# Mutations in a nanobody directed at a bacterial PDZ domain-containing protein

Target sequence: MAIAVDKLSAKPEFTKIVAQSNEGKSMGSVKVYVGTIPDYSYSGSGMKISGVKEGGPAEKGGLKAEDIIIKFGENEVKDIYGYMYAMSGYKPGDEVVVIVLRNNEEVPLNITLGSR

Starting nanobody sequence: QVQLQESGGGLVQAGGSLRLSCTTSGLTFDLASLSWFRQAPGEEREFVGAIGSIDDYTDYADSVKGRFTISRDNAKNTFYLQMNSLKTEDTAVYYCAANTRPTNPRNGPADYWGQGTQVTVSS

This is the structural model for those sequences.
Amino acid sequence: MAIAVDKLSAKPEFTKIVAQSNEGKSMGSVKVYVGTIPDYSYSGSGMKISGVKEGGPAEKGGLKAEDIIIKFGENEVKDIYGYMYAMSGYKPGDEVVVIVLRNNEEVPLNITLGSR
Amino acid sequence: QVQLQESGGGLVQAGGSLRLSCTTSGLTFDLASLSWFRQAPGEEREFVGAIGSIDDYTDYADSVKGRFTISRDNAKNTFYLQMNSLKTEDTAVYYCAANTRPTNPRNGPADYWGQGTQVTVSS
């Protein structure tokens, strides 16, 4: 169907939406600091951490090595990009509930965000 | 088209300081991790240090810890390597390298490399 193909290939709205959806999302400036150290070898859902910065918000809030972050405030975290996107919605000093998987259980943690 | 360009290399006396810059274009700067590597003549390229995209976590080779500091300036899309207390052993071509994915900057091959800048430390 030539008309349908032409409309699909010529649709700026589709191109604009796709560019915005995942990697092309405007994350804005991330202004907050959590103090998480990513486990770059992890490939599952969520963002696994290999540790926390000593004295930082993550440590004070109870995040631990091997935790897998699955939710940050209102945002589901499916990968490291989702984690960065979620952080961009906050300001220093905000409190956020972060949900991690720890020993296959969901653990809610209250984190007071620092400044980047 | 991603481009990385180092600048700031040169000749410096031992004990001196030098700041290298890595100016980037074509990157989603906040998502990128950036590493510095160096290569002396006849040696393999060696990791110097890196700054990640998550919480600006920095990591350094043991040989440079306490003397070198990596930072970023988001407004200028530029990363810096501040080198203090330079030693003749720091003589090398310094490269910046970037990944557009959040990968481990210490071990991974980088997606993009600069052309390098020479640092020569005289005794």
């Amino acid at each position: 169907m030539a008309i349908a193909v032409d409309k699909l290939s010529a649709k700026p709205e589709f191109t604009k939406i796709v560019a915005q959806s995942n990697e092309g999302k405007s994350m804005g400036s991330v202004k907050v600091y959590v103090g998480t150290i990513p486990d770059y070898s992890y490939s599952g859902s969520g963002m696994k951490i290999s540790g926390v910065k000593e004295g930082g918000p993550a440590e004070k809030g109870g995040l631990k090595a091997e935790d897998i972050i699955i939710k940050f405030g209102e945002n589901e975290v499916k990968d490291i990009y989702g984690y960065m996107y979620a952080m961009s919605g906050y300001k220093p000093g905000d409190e956020v509930v972060v949900i991690v998987l720890r020993n296959n259980e969901e653990v809610p943690l209250n984190i007071t965000l620092g400044s980047r | 088209q991603v481009q990385l360009q180092e600048s700031g290399g040169g000749l410096v006396q031992a004990g001196g300081s030098l700041r290298l810059s890595c100016t980037t274009s074509g990157l989603t700067f906040d998502l990128a991790s950036l590493s510095w590597f160096r290569q002396a003549p006849g040696e393999e390229r060696e990791f110097v240090g890196a700054i990640g995209s998550i919480d600006d976590y920095t990591d350094y080779a043991d040989s440079v810890k306490g003397r070198f500091t990596i930072s970023r300036d988001n407004a200028k899309n530029t990363f810096y390597l501040q080198m203090n207390s330079l030693k003749t052993e720091d003589t090398a071509v310094y490269y910046c390298a970037a990944n557009t994915r959040p990968t481990n900057p210490r071990n991974g091959p980088a997606d993009y490399w600069g052309q390098g800048t020479q640092v020569t430390v005289s005794s």

The site on this PDZ domain-containing protein comprised a loop region around Tyr33 to Gly35, a strand from Thr36 to Pro38, the nearby Tyr40, a helical face bearing Ile80, Tyr81, Tyr83 and Met84, and Arg116. The nanobody engaged it through all three complementarity-determining regions (CDRs). Numbering is sequential along each chain and follows no antibody scheme. All complexes were modelled, so both structures and binding outcomes are predictions rather than measurements.

## T103R

Thr103, in the binder's CDR3, only grazed target Tyr40. T103R appeared detrimental to predicted binding and was discarded. The variant could not be placed reliably on the target; a long, charged side chain may have disturbed this proline-flanked position.

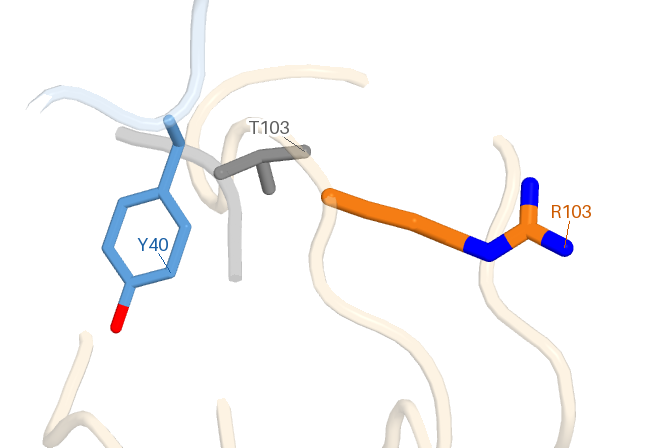
T103R near target Tyr40, with the old side chain gray, the new one orange and target residues blue. Dashes in these pictures mark polar contacts in a single prediction; some don't hold up in repeat predictions, and the text doesn't count them.

## S53Q

Ser53, in CDR2, rested against target Met84 and made a backbone hydrogen bond to Arg116. When S53Q was introduced, predicted binding improved, and the mutation was carried forward. The pose shifted, but glutamine kept the same partners, so the contacts did not explain the gain.

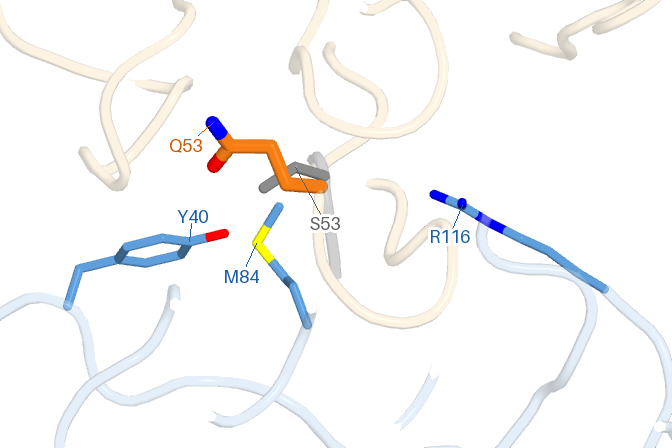
S53Q with target Tyr40, Met84 and Arg116.

## D55N

Asp55, in CDR2, lay along target Tyr33, Val34 and Gly35, hydrogen-bonding to the backbone of Val34, Gly35 and Thr36 and to the Thr36 side chain. D55N was expected to weaken binding greatly, and no dependable pose emerged. Asparagine preserves the size but removes the charge and exchanges an acceptor for a donor, probably a poor match for backbone NH groups.

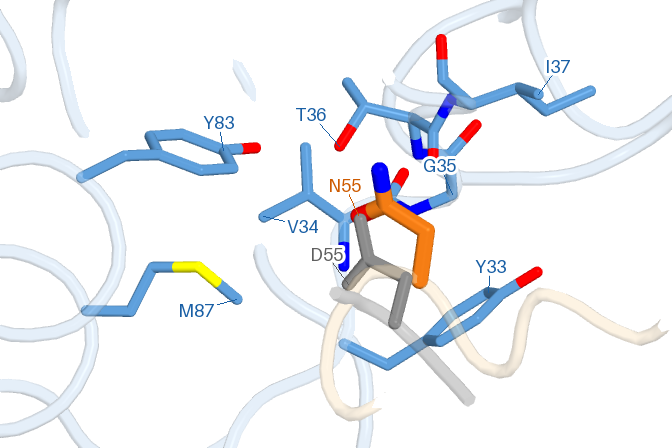
D55N, laid onto the earlier design's pose, beside target Tyr33 to Ile37.

## G52Y

Gly52, in CDR2, had only marginal contact with target Arg116. The binder carrying G52Y outperformed the best design so far in predicted binding and replaced it. In a shifted pose, Tyr52 lay against target Pro38 and Tyr40, plausibly covering ring surfaces that glycine could not reach. Binder Gln53 gained a hydrogen bond to Tyr40 and binder Leu31 a contact with Tyr81, while binder Asp30 lost a backbone hydrogen bond to Arg116.

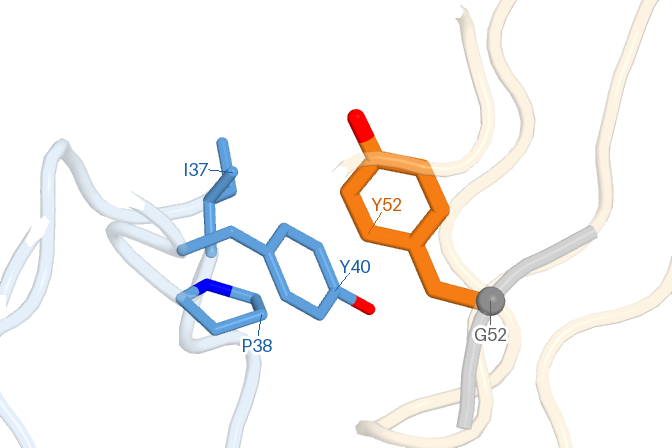
G52Y with target Ile37, Pro38 and Tyr40, the old binder laid onto the new pose.

## T103R with Gln53 and Tyr52 present

In the updated binder, Thr103 still just brushed target Tyr40. Here T103R strongly disfavored predicted binding. The pose was again unresolved, suggesting that the CDR2 mutations had done nothing to accommodate arginine.

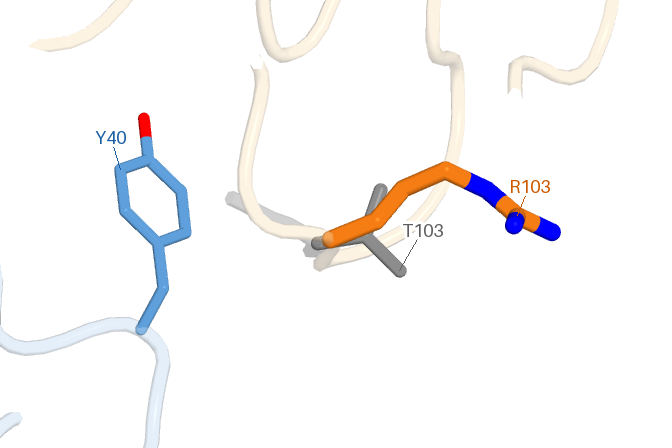
T103R, laid onto the earlier design's pose, near target Tyr40.

## D55Y

Binder Asp55 retained its hydrogen bonds to target Val34, Gly35 and Thr36. D55Y appeared highly detrimental in the prediction, which gave no trustworthy placement. A bulky, neutral ring presumably could not reproduce the bonding of a compact carboxylate.

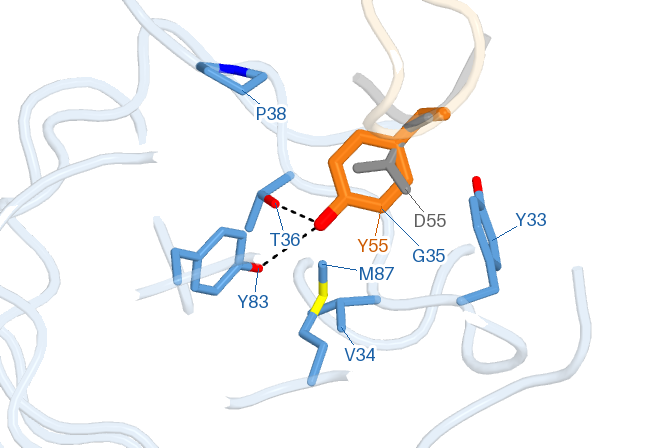
D55Y with target Tyr33 to Thr36, Pro38 and Tyr83.

## T28S

Thr28, in CDR1, had no persistent contact with the target. With T28S introduced, predicted binding improved, and this became the best design so far, alongside Gln53 and Tyr52. Serine formed no lasting contact either, and binder Leu31 lost its contact with target Tyr81. These changes did not account for the benefit.

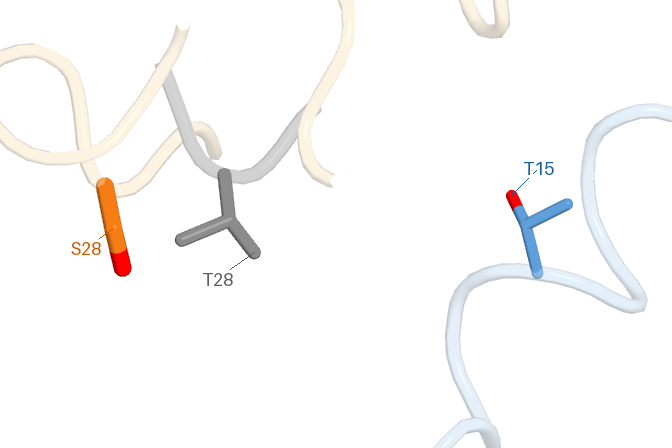
T28S with target Thr15.

## A32M

Ala32, also in CDR1, did not consistently touch the target. A32M was expected to weaken binding substantially. Methionine found no steady partner, yet the pose moved, so the larger side chain may have crowded the binder's own loops.

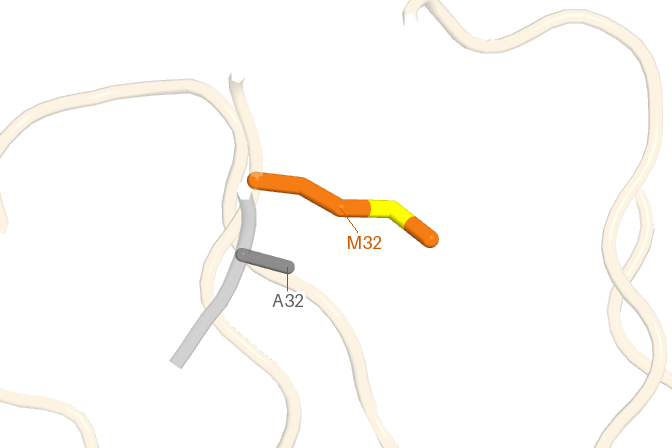
A32M, with no target residue close enough to draw.

## F29S

Phe29, in CDR1, likewise lacked a stable target contact. The F29S variant fell far below the best design so far in predicted binding and could not be positioned with confidence. Phenylalanine here commonly anchors CDR1 in the antibody core, support that a small polar residue would probably remove.

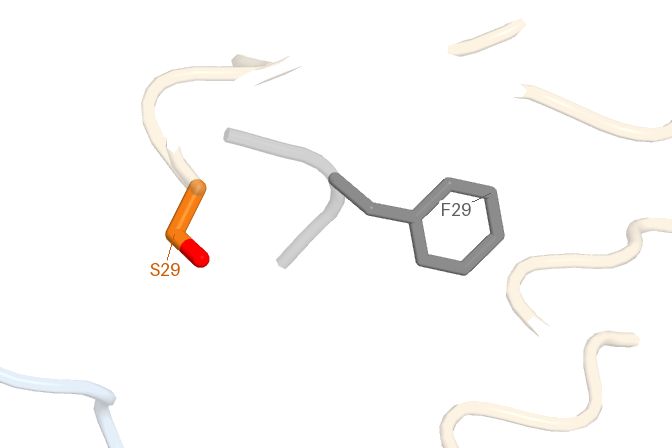
F29S, laid onto the earlier design's pose, with no target residue close enough to draw.

## D30E

In the best design so far, Asp30 of CDR1 sat against target Ser29 and once more had its backbone hydrogen bond to Arg116. D30E disfavored predicted binding. The pose shifted, Glu30 only skimmed target Ser29 and Met84, and the Arg116 bond disappeared, as did the packing of binder Asp55 against Gly35. Since the charge was unchanged, the extra length was the likely difficulty.

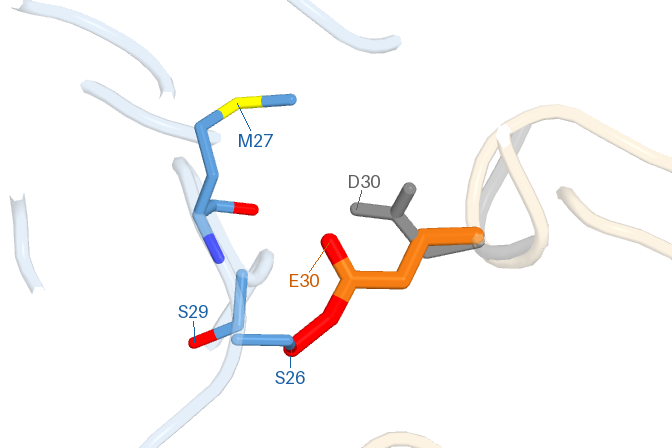
D30E with target Ser26, Met27 and Ser29, the old binder laid onto the new pose.

## D55E

Binder Asp55 was hydrogen-bonded along target Val34 to Thr36. D55E appeared severely detrimental to predicted binding, leaving the pose uncertain. Glutamate keeps the carboxylate but extends it by a methylene. Together with asparagine and tyrosine, it suggested that this site required both the charge and the short reach of aspartate.

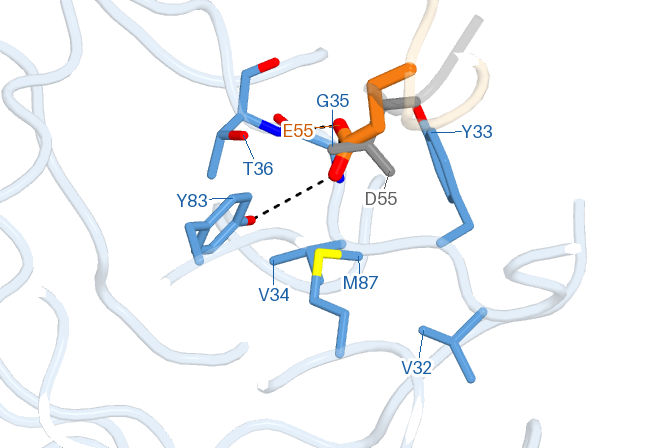
D55E with target Val32 to Thr36 and Tyr83.

## D30G

Binder Asp30 contacted target Ser29 and Arg116. When D30G was introduced, predicted binding weakened sharply, and no reliable complex was obtained. Glycine removes the side chain and loosens the backbone. With glutamate also disfavored, aspartate seemed to offer the size and shape that held this part of CDR1 against the target.

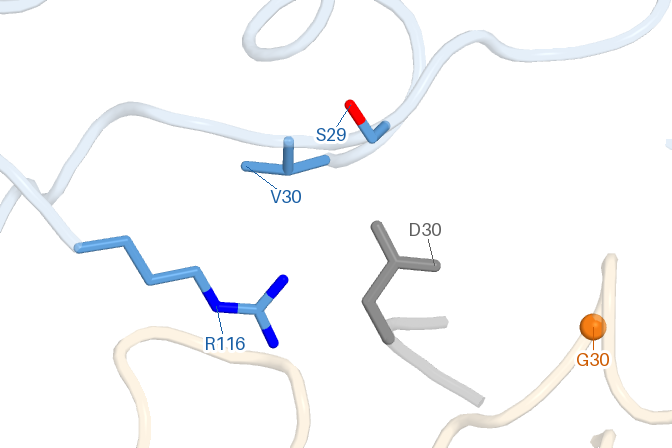
D30G, laid onto the earlier design's pose, with target Ser29, Val30 and Arg116.

## Y112R

Tyr112, at the end of CDR3, made no sustained target contact. Y112R was expected to weaken binding considerably. Arginine also stayed clear of the target, but the pose changed, pointing to an indirect effect, perhaps on the base of the loop.

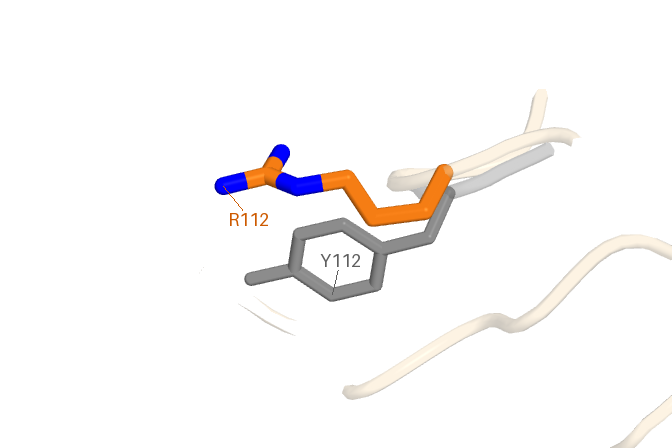
Y112R, the old binder laid onto the new pose, with no target residue close enough to draw.

## N104K

Asn104, in CDR3, leaned on target Tyr40. The binder carrying N104K greatly underperformed the best design so far in the prediction and had no well-defined pose. Although lysine can interact favorably with aromatic rings, its length and charge may have fitted poorly where a short amide had sat.

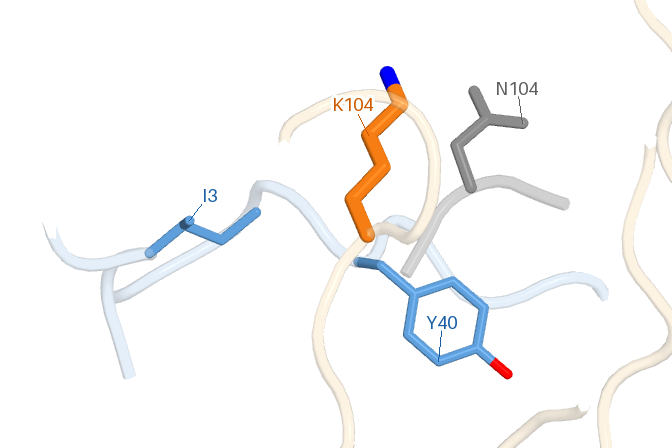
N104K with target Ile3 and Tyr40.

## Y112T

Binder Tyr112 had no regular partner on the target. Y112T disfavored predicted binding, though less severely than arginine had. The pose again moved without any steady contact from this position. Both results were consistent with the aromatic ring supporting CDR3 from within the binder.

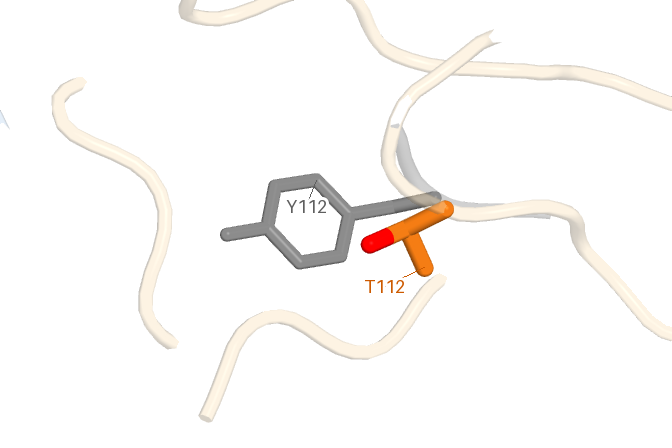
Y112T, the old binder laid onto the new pose, with no target residue close enough to draw.

## P105H

Pro105, in CDR3, lay against target Tyr40. P105H appeared strongly detrimental to predicted binding, and the variant's placement was unreliable. Proline both restrains the backbone and packs well against aromatic rings, and histidine may have sacrificed either advantage.

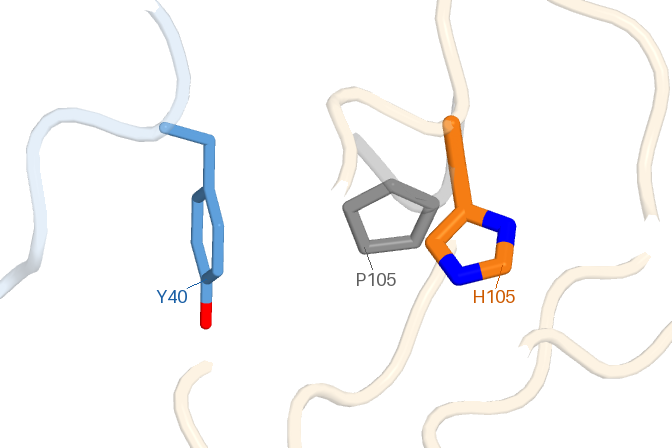
P105H with target Tyr40.

## T103G

Binder Thr103 touched target Tyr40 only lightly. With T103G introduced, predicted binding weakened markedly. Glycine kept the same faint contact, so the interface offered no direct explanation. As both arginine and glycine were disfavored, the compact, branched threonine may have helped to shape CDR3.

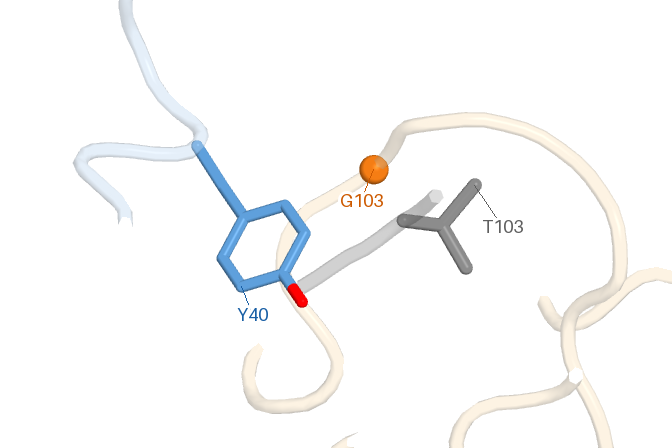
T103G with target Tyr40.

## D55N with Ser28, Tyr52 and Gln53 present

Binder Asp55 still made its hydrogen bonds to target Val34, Gly35 and Thr36. In this background too, D55N was expected to weaken binding greatly, and no credible pose was found. The mutations gained in the meantime apparently could not compensate for losing the carboxylate.

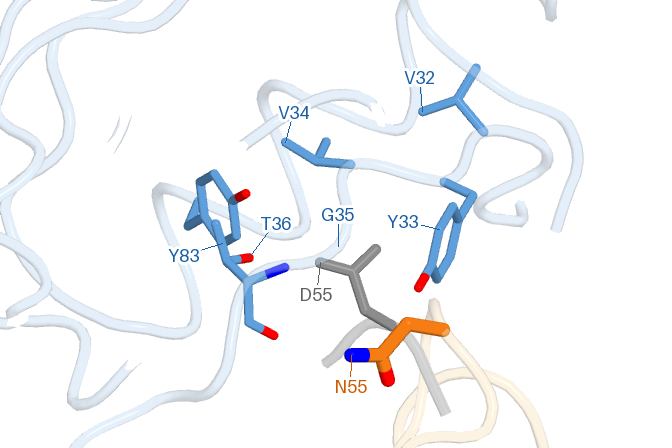
D55N, laid onto the earlier design's pose, with target Val32 to Thr36 and Tyr83.

## Y57W

Tyr57, in CDR2, packed against Ile37 on the target strand. The Y57W variant ranked far behind the best design so far in predicted binding, with no secure placement. The larger indole may have been difficult to fit there, or may have displaced the nearby binder Asp55.

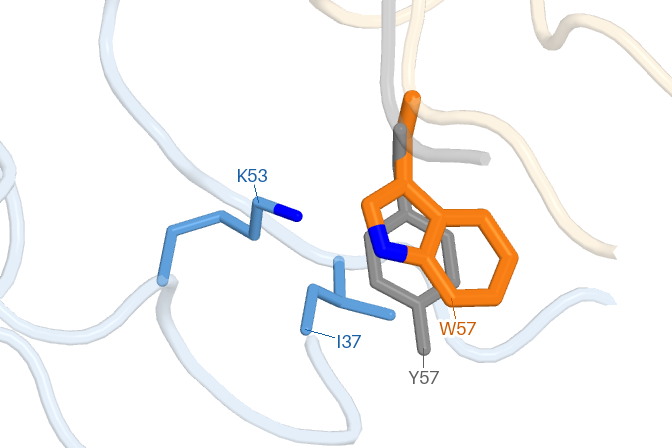
Y57W with target Ile37 and Lys53.

## The resulting design and the preferences of the target

The best design overall combined S53Q, G52Y and T28S. Its predicted binding was far better than that of the starting nanobody, and its interface was modelled with moderate confidence.

Final nanobody sequence: QVQLQESGGGLVQAGGSLRLSCTTSGLSFDLASLSWFRQAPGEEREFVGAIYQIDDYTDYADSVKGRFTISRDNAKNTFYLQMNSLKTEDTAVYYCAANTRPTNPRNGPADYWGQGTQVTVSS

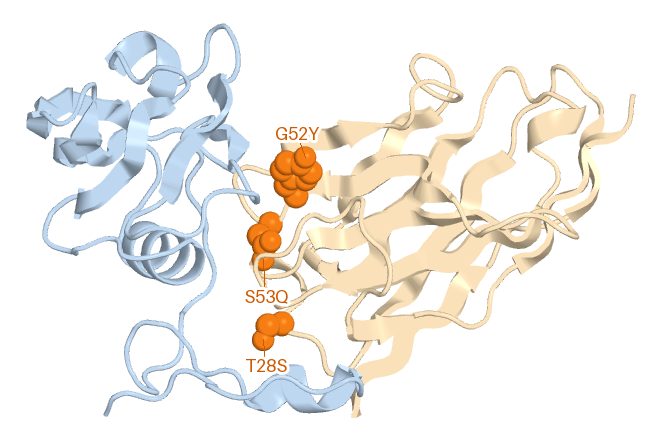
The whole final complex, with the target pale blue, the binder pale orange and side chains that differ from the start as orange spheres.

The predictions favored an interface centered on CDR2. Binder position 55 called for aspartate, bonded to target Val34, Gly35 and Thr36. Tyrosine at 52 covered target Pro38 and Tyr40, glutamine at 53 hydrogen-bonded to Tyr40 while contacting Ile80 and Met84, and tyrosine at 57 suited Ile37. Binder Ile54 made hydrophobic contacts with target Pro38, Met47, Ile80, Tyr83 and Met84, and binder Asp56 formed a salt bridge with Arg116, although neither position was varied.

In CDR1, the predictions favored aspartate at 30, against target Ser29 and Arg116, and serine over threonine at 28. In CDR3, they favored keeping Thr103, Asn104 and Pro105 beside target Tyr40. The untested binder residues Leu31 and Pro102 added packing against target Met27 and Met84, and Ile80 and Tyr81, respectively.

The models argued against replacing either Asp30 or Asp55, even with glutamate, against long basic side chains at 103 or 104, and against more bulk at 32 or 57. They also favored preserving binder Phe29 and Tyr112, which made no steady target contact but probably supported the loops that did.